Mutating a minibinder against a Timema WD40 protein

The target is the anaphase-promoting complex subunit 4 WD40 domain-containing protein from Timema.

Target sequence: MLGLTAKDRSRISGGEDETSTSHSGDVYITWQNGSGSFLATTGADKVVAIFNRNGKKIEQIGLSGMCTGFGWDADGDLLAIIMNDYHHVVLWDANTGKSKQVDTGLRDTMSCVVWAKRGPILAIGTARGNLTIYNHNTAK

Starting minibinder: SKHKKKLKKLAKKFAKKGFKLETVKELIELGLEIYKDGDSEDIEAVFKLAGKLFKEAANGKEPKGAAKSFQKLLSRFQ

Backbone model:
Amino acid sequence: MLGLTAKDRSRISGGEDETSTSHSGDVYITWQNGSGSFLATTGADKVVAIFNRNGKKIEQIGLSGMCTGFGWDADGDLLAIIMNDYHHVVLWDANTGKSKQVDTGLRDTMSCVVWAKRGPILAIGTARGNLTIYNHNTAK
Amino acid sequence: SKHKKKLKKLAKKFAKKGFKLETVKELIELGLEIYKDGDSEDIEAVFKLAGKLFKEAANGKEPKGAAKSFQKLLSRFQ
Repeated sequence: MLGLTAKDRSRISGGEDETSTSHSGDVYITWQNGSGSFLATTGADKVVAIFNRNGKKIEQIGLSGMCTGFGWDADGDLLAIIMNDYHHVVLWDANTGKSKQVDTGLRDTMSCVVWAKRGPILAIGTARGNLTIYNHNTAK
Repeated sequence: SKHKKKLKKLAKKFAKKGFKLETVKELIELGLEIYKDGDSEDIEAVFKLAGKLFKEAANGKEPKGAAKSFQKLLSRFQ
């Protein structure tokens, strides 16, 4: 996903846990590729919330800055999250429920994540036009 | 050569429809495909063009010379 777009804006229709959706104004969402079991959401509150198909919040990831992009890899195994004022990408593993943070080497604000169409390979970019590749299969 | 065909198609899309973030995303996706395939094509040139186009969009500018930049990139492909 190349940042957040107006077409990605919606209110969370499965938000039975409405107190967890304290996102004000525009809310950005992305459904997990493949099974579609999880909905990831974010807004101005510096939080990524993840809901299951029953609308229950199963994960809340606190961010050190406002989310500038998030998206699922092709198979739906990993949710990548980038944010203001932080040079790591957060990778949430849908199969384990655990996250990790990887230093991207970028030193400007990250504003773009694009996953490959096949395999867990991610391009991360800044508004200054610097791009780097993260390959999950070869990462330490 | 299949990557060159995809790049030609993308260059034509860019020329016909002008600058769109979706087209920049498609260029990045092509670069990732080349990387995944282990091909020695000039991935760095692909990402440099993608970064330039994205930078210009972020600054609210129409990309000048994008068609020439795509043709120059195509000439580097087998």

All structures and binding effects here are model predictions, and experiments might show something different.

The first trial makes three mutations in the binder: Glu29Lys, Lys36Tyr and Gly51His. Glu29 rests against the target's Lys117, Lys36 against its Arg118 and Ile121, and Gly51 grazes its Gly129 and Leu131. With these installed, the binder is predicted to be inferior to its parent, the starting design, which stays. No reliable bound arrangement emerges. Lysine may repel Lys117, or histidine may crowd a spot that suits glycine, but the effects cannot be separated.

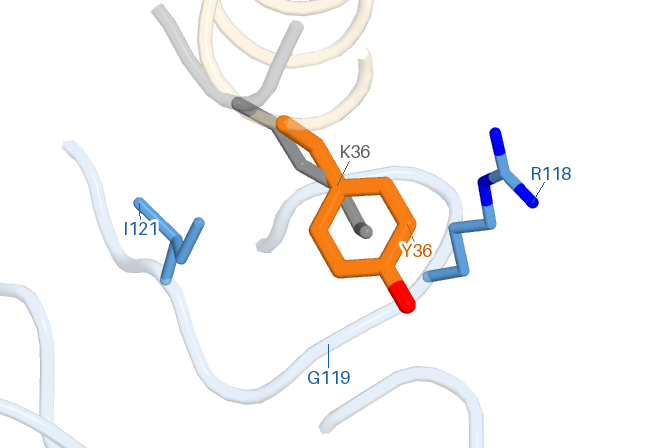
Lys36Tyr near the target's Arg118 and Ile121, with the old side chain gray, the new one orange and target residues blue. Each close-up shows one of several predicted models, with close polar atoms joined by dashes; the text goes by what most predictions agree on, which may be fewer bonds.

Trial 2 is Phe54Leu, on the binder's third helix, where phenylalanine touches the target's Leu2, Cys112, Thr126 and Ala127. After this mutation, the binder is predicted to bind far tighter, and it becomes the parent. Leucine keeps Cys112 and reaches the target's Leu131. The binder's Lys25 and Ile28 also gain Cys112 and Leu131, respectively, although its Tyr35 loses the target's Asn135. The smaller side chain probably lets the helices settle closer to the target's strands.

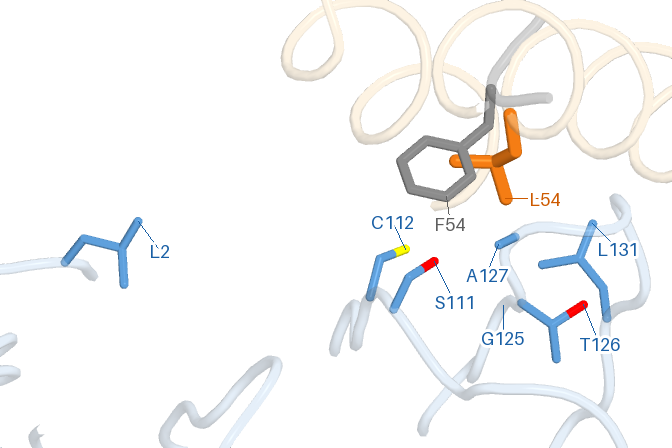
Phe54Leu among the target's Leu2, Cys112, Thr126, Ala127 and Leu131.

Trial 3 combines Glu29Arg, Tyr35Lys and Lys36Gln on the second helix. The original residues lie against the target's Lys117, its Ile121 and Ile133, and its Arg118 and Ile121, respectively. This binder is predicted to hold the target more tightly, and all three mutations carry forward. Arg29 leans on the target's Val114 and hydrogen-bonds to its Trp115 backbone, while Gln36 hydrogen-bonds to the Arg118 backbone. Lys35 makes no lasting contact, and the binder's Leu32 loses touch with Trp115. The new hydrogen bonds may outweigh the lost packing, though no mutation is tested alone.

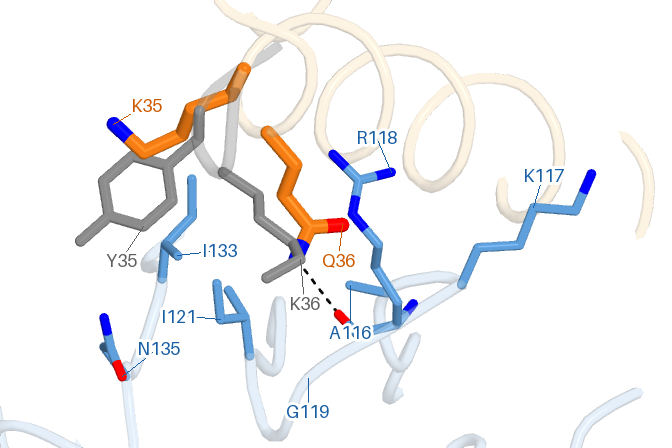
Lys36Gln and Tyr35Lys near the target's Arg118, Ile121 and Ile133.

Trial 4 is Ala50Met, at a third-helix residue that only brushes the target's Leu131. In this variant, the modelled interaction is greatly weakened, so the parent stays. Methionine finds no stable partner on the target. The contacts do not explain so large a loss, but the longer side chain may disturb how the binder's helices pack.

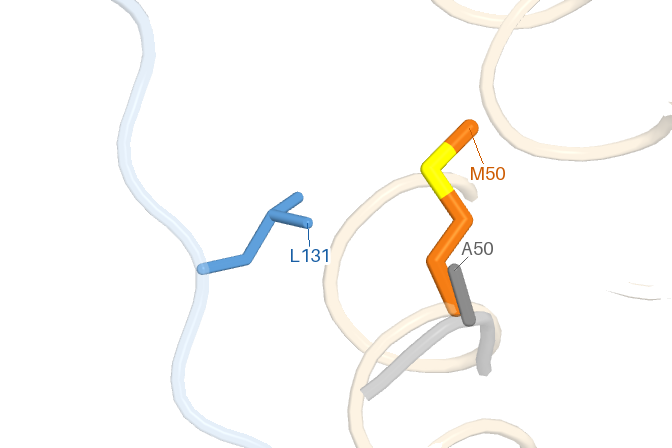
Ala50Met beside the target's Leu131.

Trial 5 pairs Ile28Tyr with Leu32Tyr on the second helix. Ile28 sits on the target's Val114 and Leu131, and Leu32 on its Ala116, Ala123 and Ile133. The variant is expected to associate much less readily than the parent and is dropped. It has no dependable placement on the target. This nonpolar patch probably lacks room for one or both rings, and burying a hydroxyl would add to the cost.

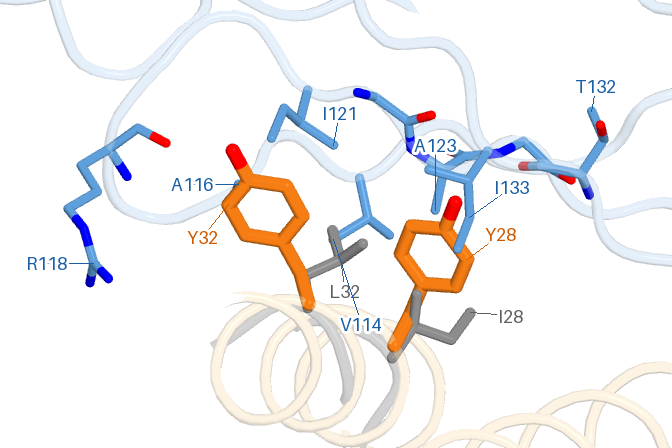
Ile28Tyr and Leu32Tyr laid onto the parent's pose, near the target's Val114, Ala116, Ala123 and Ile133.

Trial 6 brings Glu22Gln, Gln36Tyr and Ala58Phe. Glu22 has no regular target partner, Gln36 hydrogen-bonds to the target's Arg118 backbone, and Ala58 touches its Ala127. Predicted binding strength is lower than for the parent, which is kept. Tyr36 lies against the target's Arg118 and Ile121 without the hydrogen bond, Phe58 adds its Ser111, and Gln22 remains free. Extra aromatic contact does not guarantee a better fit, though the responsible mutation is unclear.

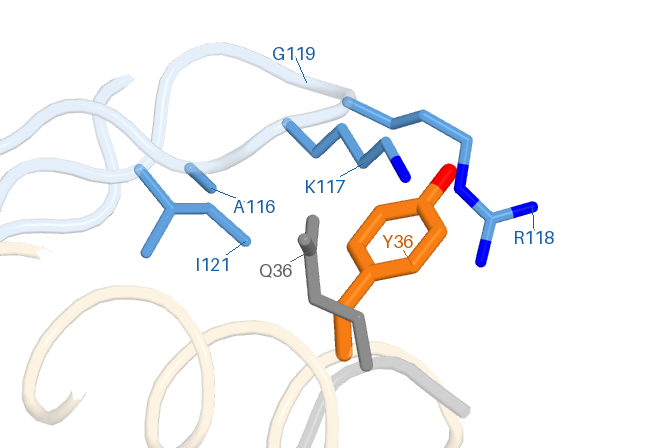
Gln36Tyr near the target's Arg118 and Ile121.

Trial 7 joins Ile28Phe and Leu54Phe. In the parent, Ile28 meets the target's Val114 and Leu131, while Leu54 meets its Cys112, Gly125 and Leu131. With both rings installed, the binder is predicted to be far inferior and is discarded. The model cannot place it with confidence. Restoring Phe54 presumably undoes the gain from trial 2, so the separate effect of Phe28 is unknown.

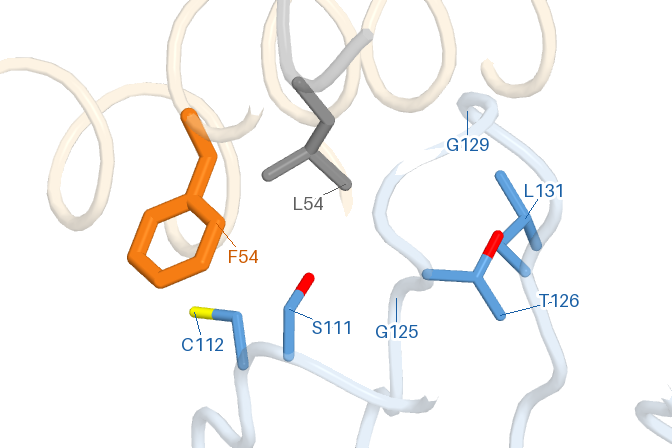
Leu54Phe near the target's Cys112, Gly125 and Leu131.

Trial 8 is Phe47Leu, where the third-helix phenylalanine covers the target's Leu131 and Ile133. After this mutation, the binder is expected to bind about as before, and the parent stays. Leucine reaches the same residues, suggesting that this site accepts nonpolar contact without needing a ring.

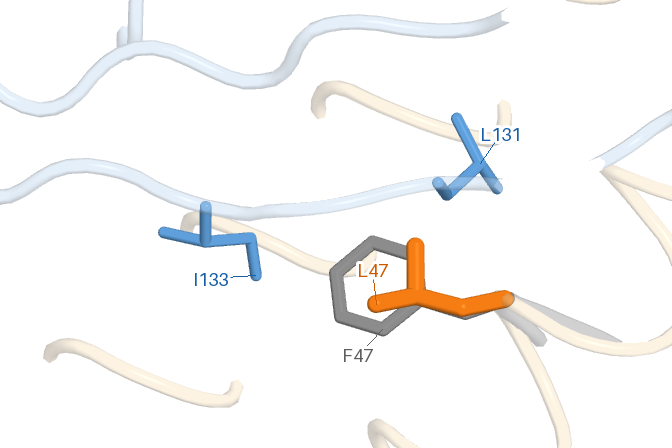
Phe47Leu beside the target's Leu131 and Ile133.

Trial 9 is Lys25Asp, on the second helix, where lysine lies along the target's Cys112 and Val114. This binder is predicted to grip the target about as well as the parent, which is retained. Aspartate keeps only Val114. Since charge reversal costs so little, the lysine's positive charge is probably unimportant.

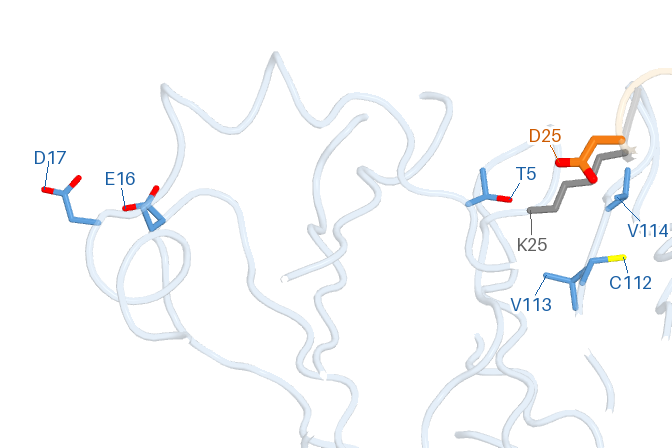
Lys25Asp near the target's Cys112 and Val114.

Trial 10 is Leu32Gln, replacing the leucine nestled among the target's Ala116, Ala123 and Ile133. In this variant, the computed interaction is much weaker, and the parent stands. No trustworthy complex forms. Glutamine is close to leucine in size, so the likely problem is an amide that must shed water without finding hydrogen-bond partners. Tyrosine's hydroxyl may face the same difficulty in trial 5.

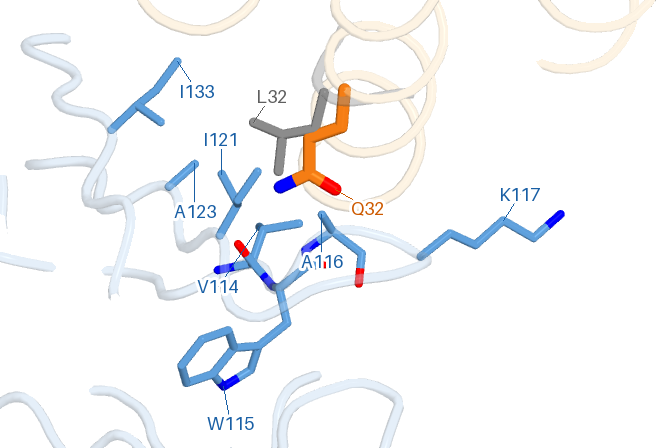
Leu32Gln laid onto the parent's pose, among the target's Ala116, Ala123 and Ile133.

Trial 11 combines Gln36Ser, Phe47Leu and Ala58Leu. The parent's residues contact the target's Arg118, its Leu131 and Ile133, and its Ala127, respectively. The variant is expected to associate about as readily as the parent and is not adopted. Ser36 just grazes the target's Ile121, Leu47 keeps only Leu131, and Leu58 stays on Ala127. The Gln36 hydrogen bond therefore seems dispensable, unless another change offsets its loss.

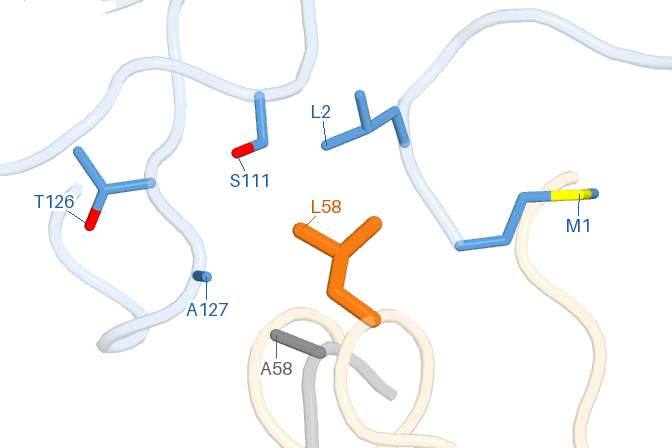
Ala58Leu near the target's Ser111 and Ala127.

Trial 12 makes Lys25His, Gln36Asp and Phe47Trp. Lys25 touches the target's Cys112 and Val114, Gln36 bonds to its Arg118 backbone, and Phe47 covers its Leu131 and Ile133. Predicted binding strength falls far below that of the parent, which remains. His25 keeps the same partners and Asp36 forms a salt bridge with Arg118, while Trp47 loses Leu131. Tryptophan's bulk is a plausible cause, but it is not isolated. The salt bridge does not rescue the combination.

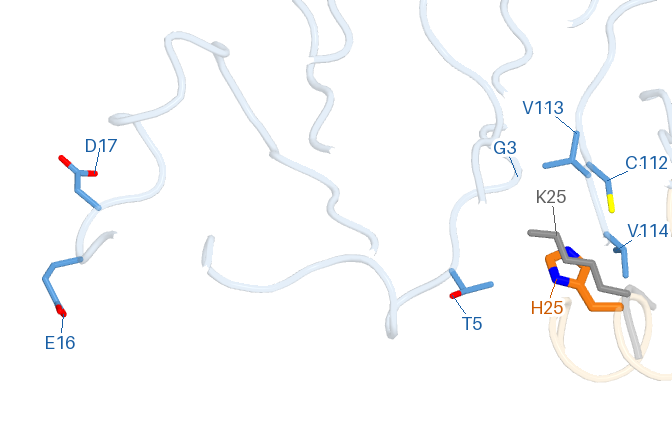
Lys25His near the target's Cys112 and Val114.

Trial 13 pairs Glu22Lys, at a residue with no lasting target contact, with Phe47Tyr, at the ring over the target's Leu131 and Ile133. With these installed, the binder is predicted to be roughly equivalent, so the parent stays. Lys22 remains unengaged and Tyr47 keeps only Ile133. Losing Leu131 at this position is thus unlikely to explain trial 12 by itself.

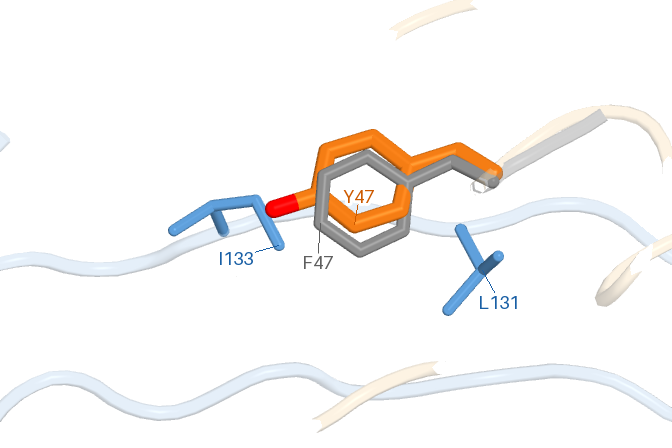
Phe47Tyr beside the target's Leu131 and Ile133.

Trial 14 makes Ile43Ala and Glu56Ala, at third-helix residues that have no steady hold on the target. After these mutations, the binder is predicted to bind more tightly and becomes the parent. Neither alanine engages the target, and the only new encounter puts the binder's Glu22 near the target's like-charged Asp8. Contacts do not explain the gain, though alanine favors helices and may steady the fold.

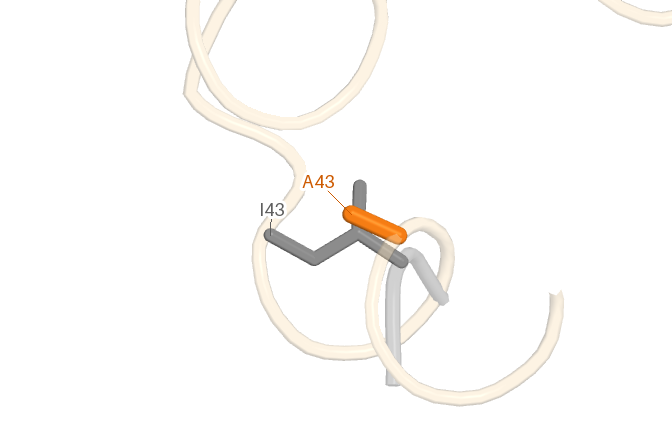
Ile43Ala with the earlier binder laid onto the variant's pose, and no target residue close enough to draw.

Trial 15 is Lys5Arg, at a first-helix residue without a regular target partner. This binder is predicted to bind much like the parent, which is kept. Arginine preserves the charge and also stays clear of the target, so little change is unsurprising.

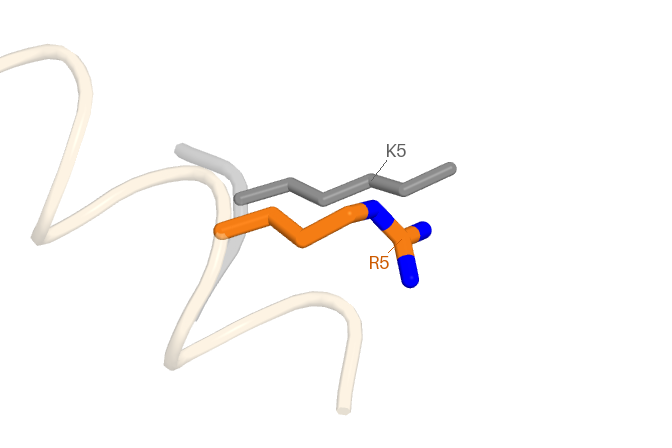
Lys5Arg, with no target residue near enough to show.

Trial 16 combines Thr23Leu on the second helix with Ser69Asp on the fourth, where neither original residue holds the target. In this variant, the modelled interaction is essentially preserved, and the parent stays. The new residues also remain unengaged. The binder's Leu21 and Ile28 lose the target's Gly3 and Leu131, respectively, apparently at little cost.

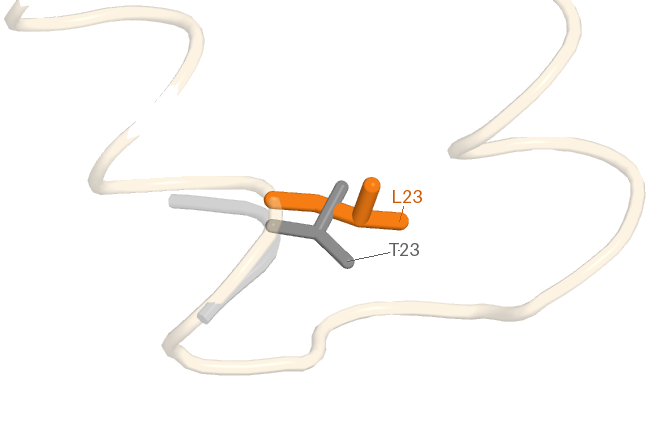
Thr23Leu, with no target residue within drawing range.

The best design comes from trial 14 and carries Glu29Arg, Tyr35Lys, Lys36Gln, Ile43Ala, Phe54Leu and Glu56Ala. It is predicted to bind far better than the start, with a confidently modelled interface.

Final minibinder: SKHKKKLKKLAKKFAKKGFKLETVKELIRLGLEIKQDGDSEDAEAVFKLAGKLLKAAANGKEPKGAAKSFQKLLSRFQ

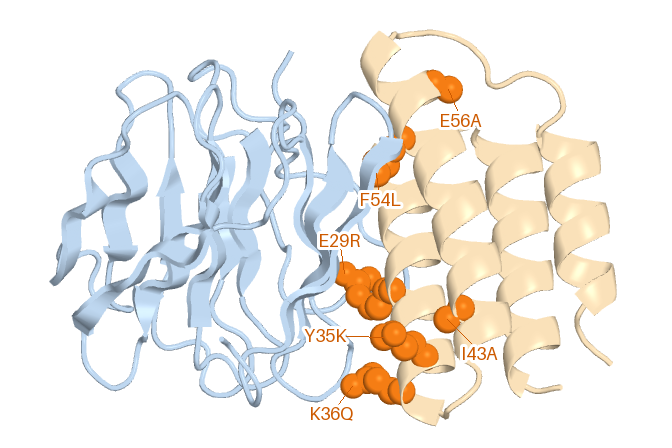
The whole final complex, with the target pale blue, the binder pale orange and side chains that differ from the start as orange spheres.

The predictions favor compact nonpolar side chains against the target's strand surface around Cys112, Val114, Ala123, Leu131 and Ile133. On the binder, Leu32 and Leu54 have the clearest support, with Ile28 alongside them and Ala50 kept small. Position 47 accepts phenylalanine, leucine or tyrosine, and position 25 tolerates either charge.

Toward the target's Trp115 to Arg118 stretch, the predictions favor Arg29 and Gln36, which reach its backbone and are supported only as a set with Lys35. The binder's Asp37 adds a salt bridge to the target's Arg118. The clearest things to avoid are glutamine at 32, methionine at 50 and phenylalanine at 54. Rings at 28 or 32, tyrosine at 36 and tryptophan at 47 are also suspect, though each appears only in combinations.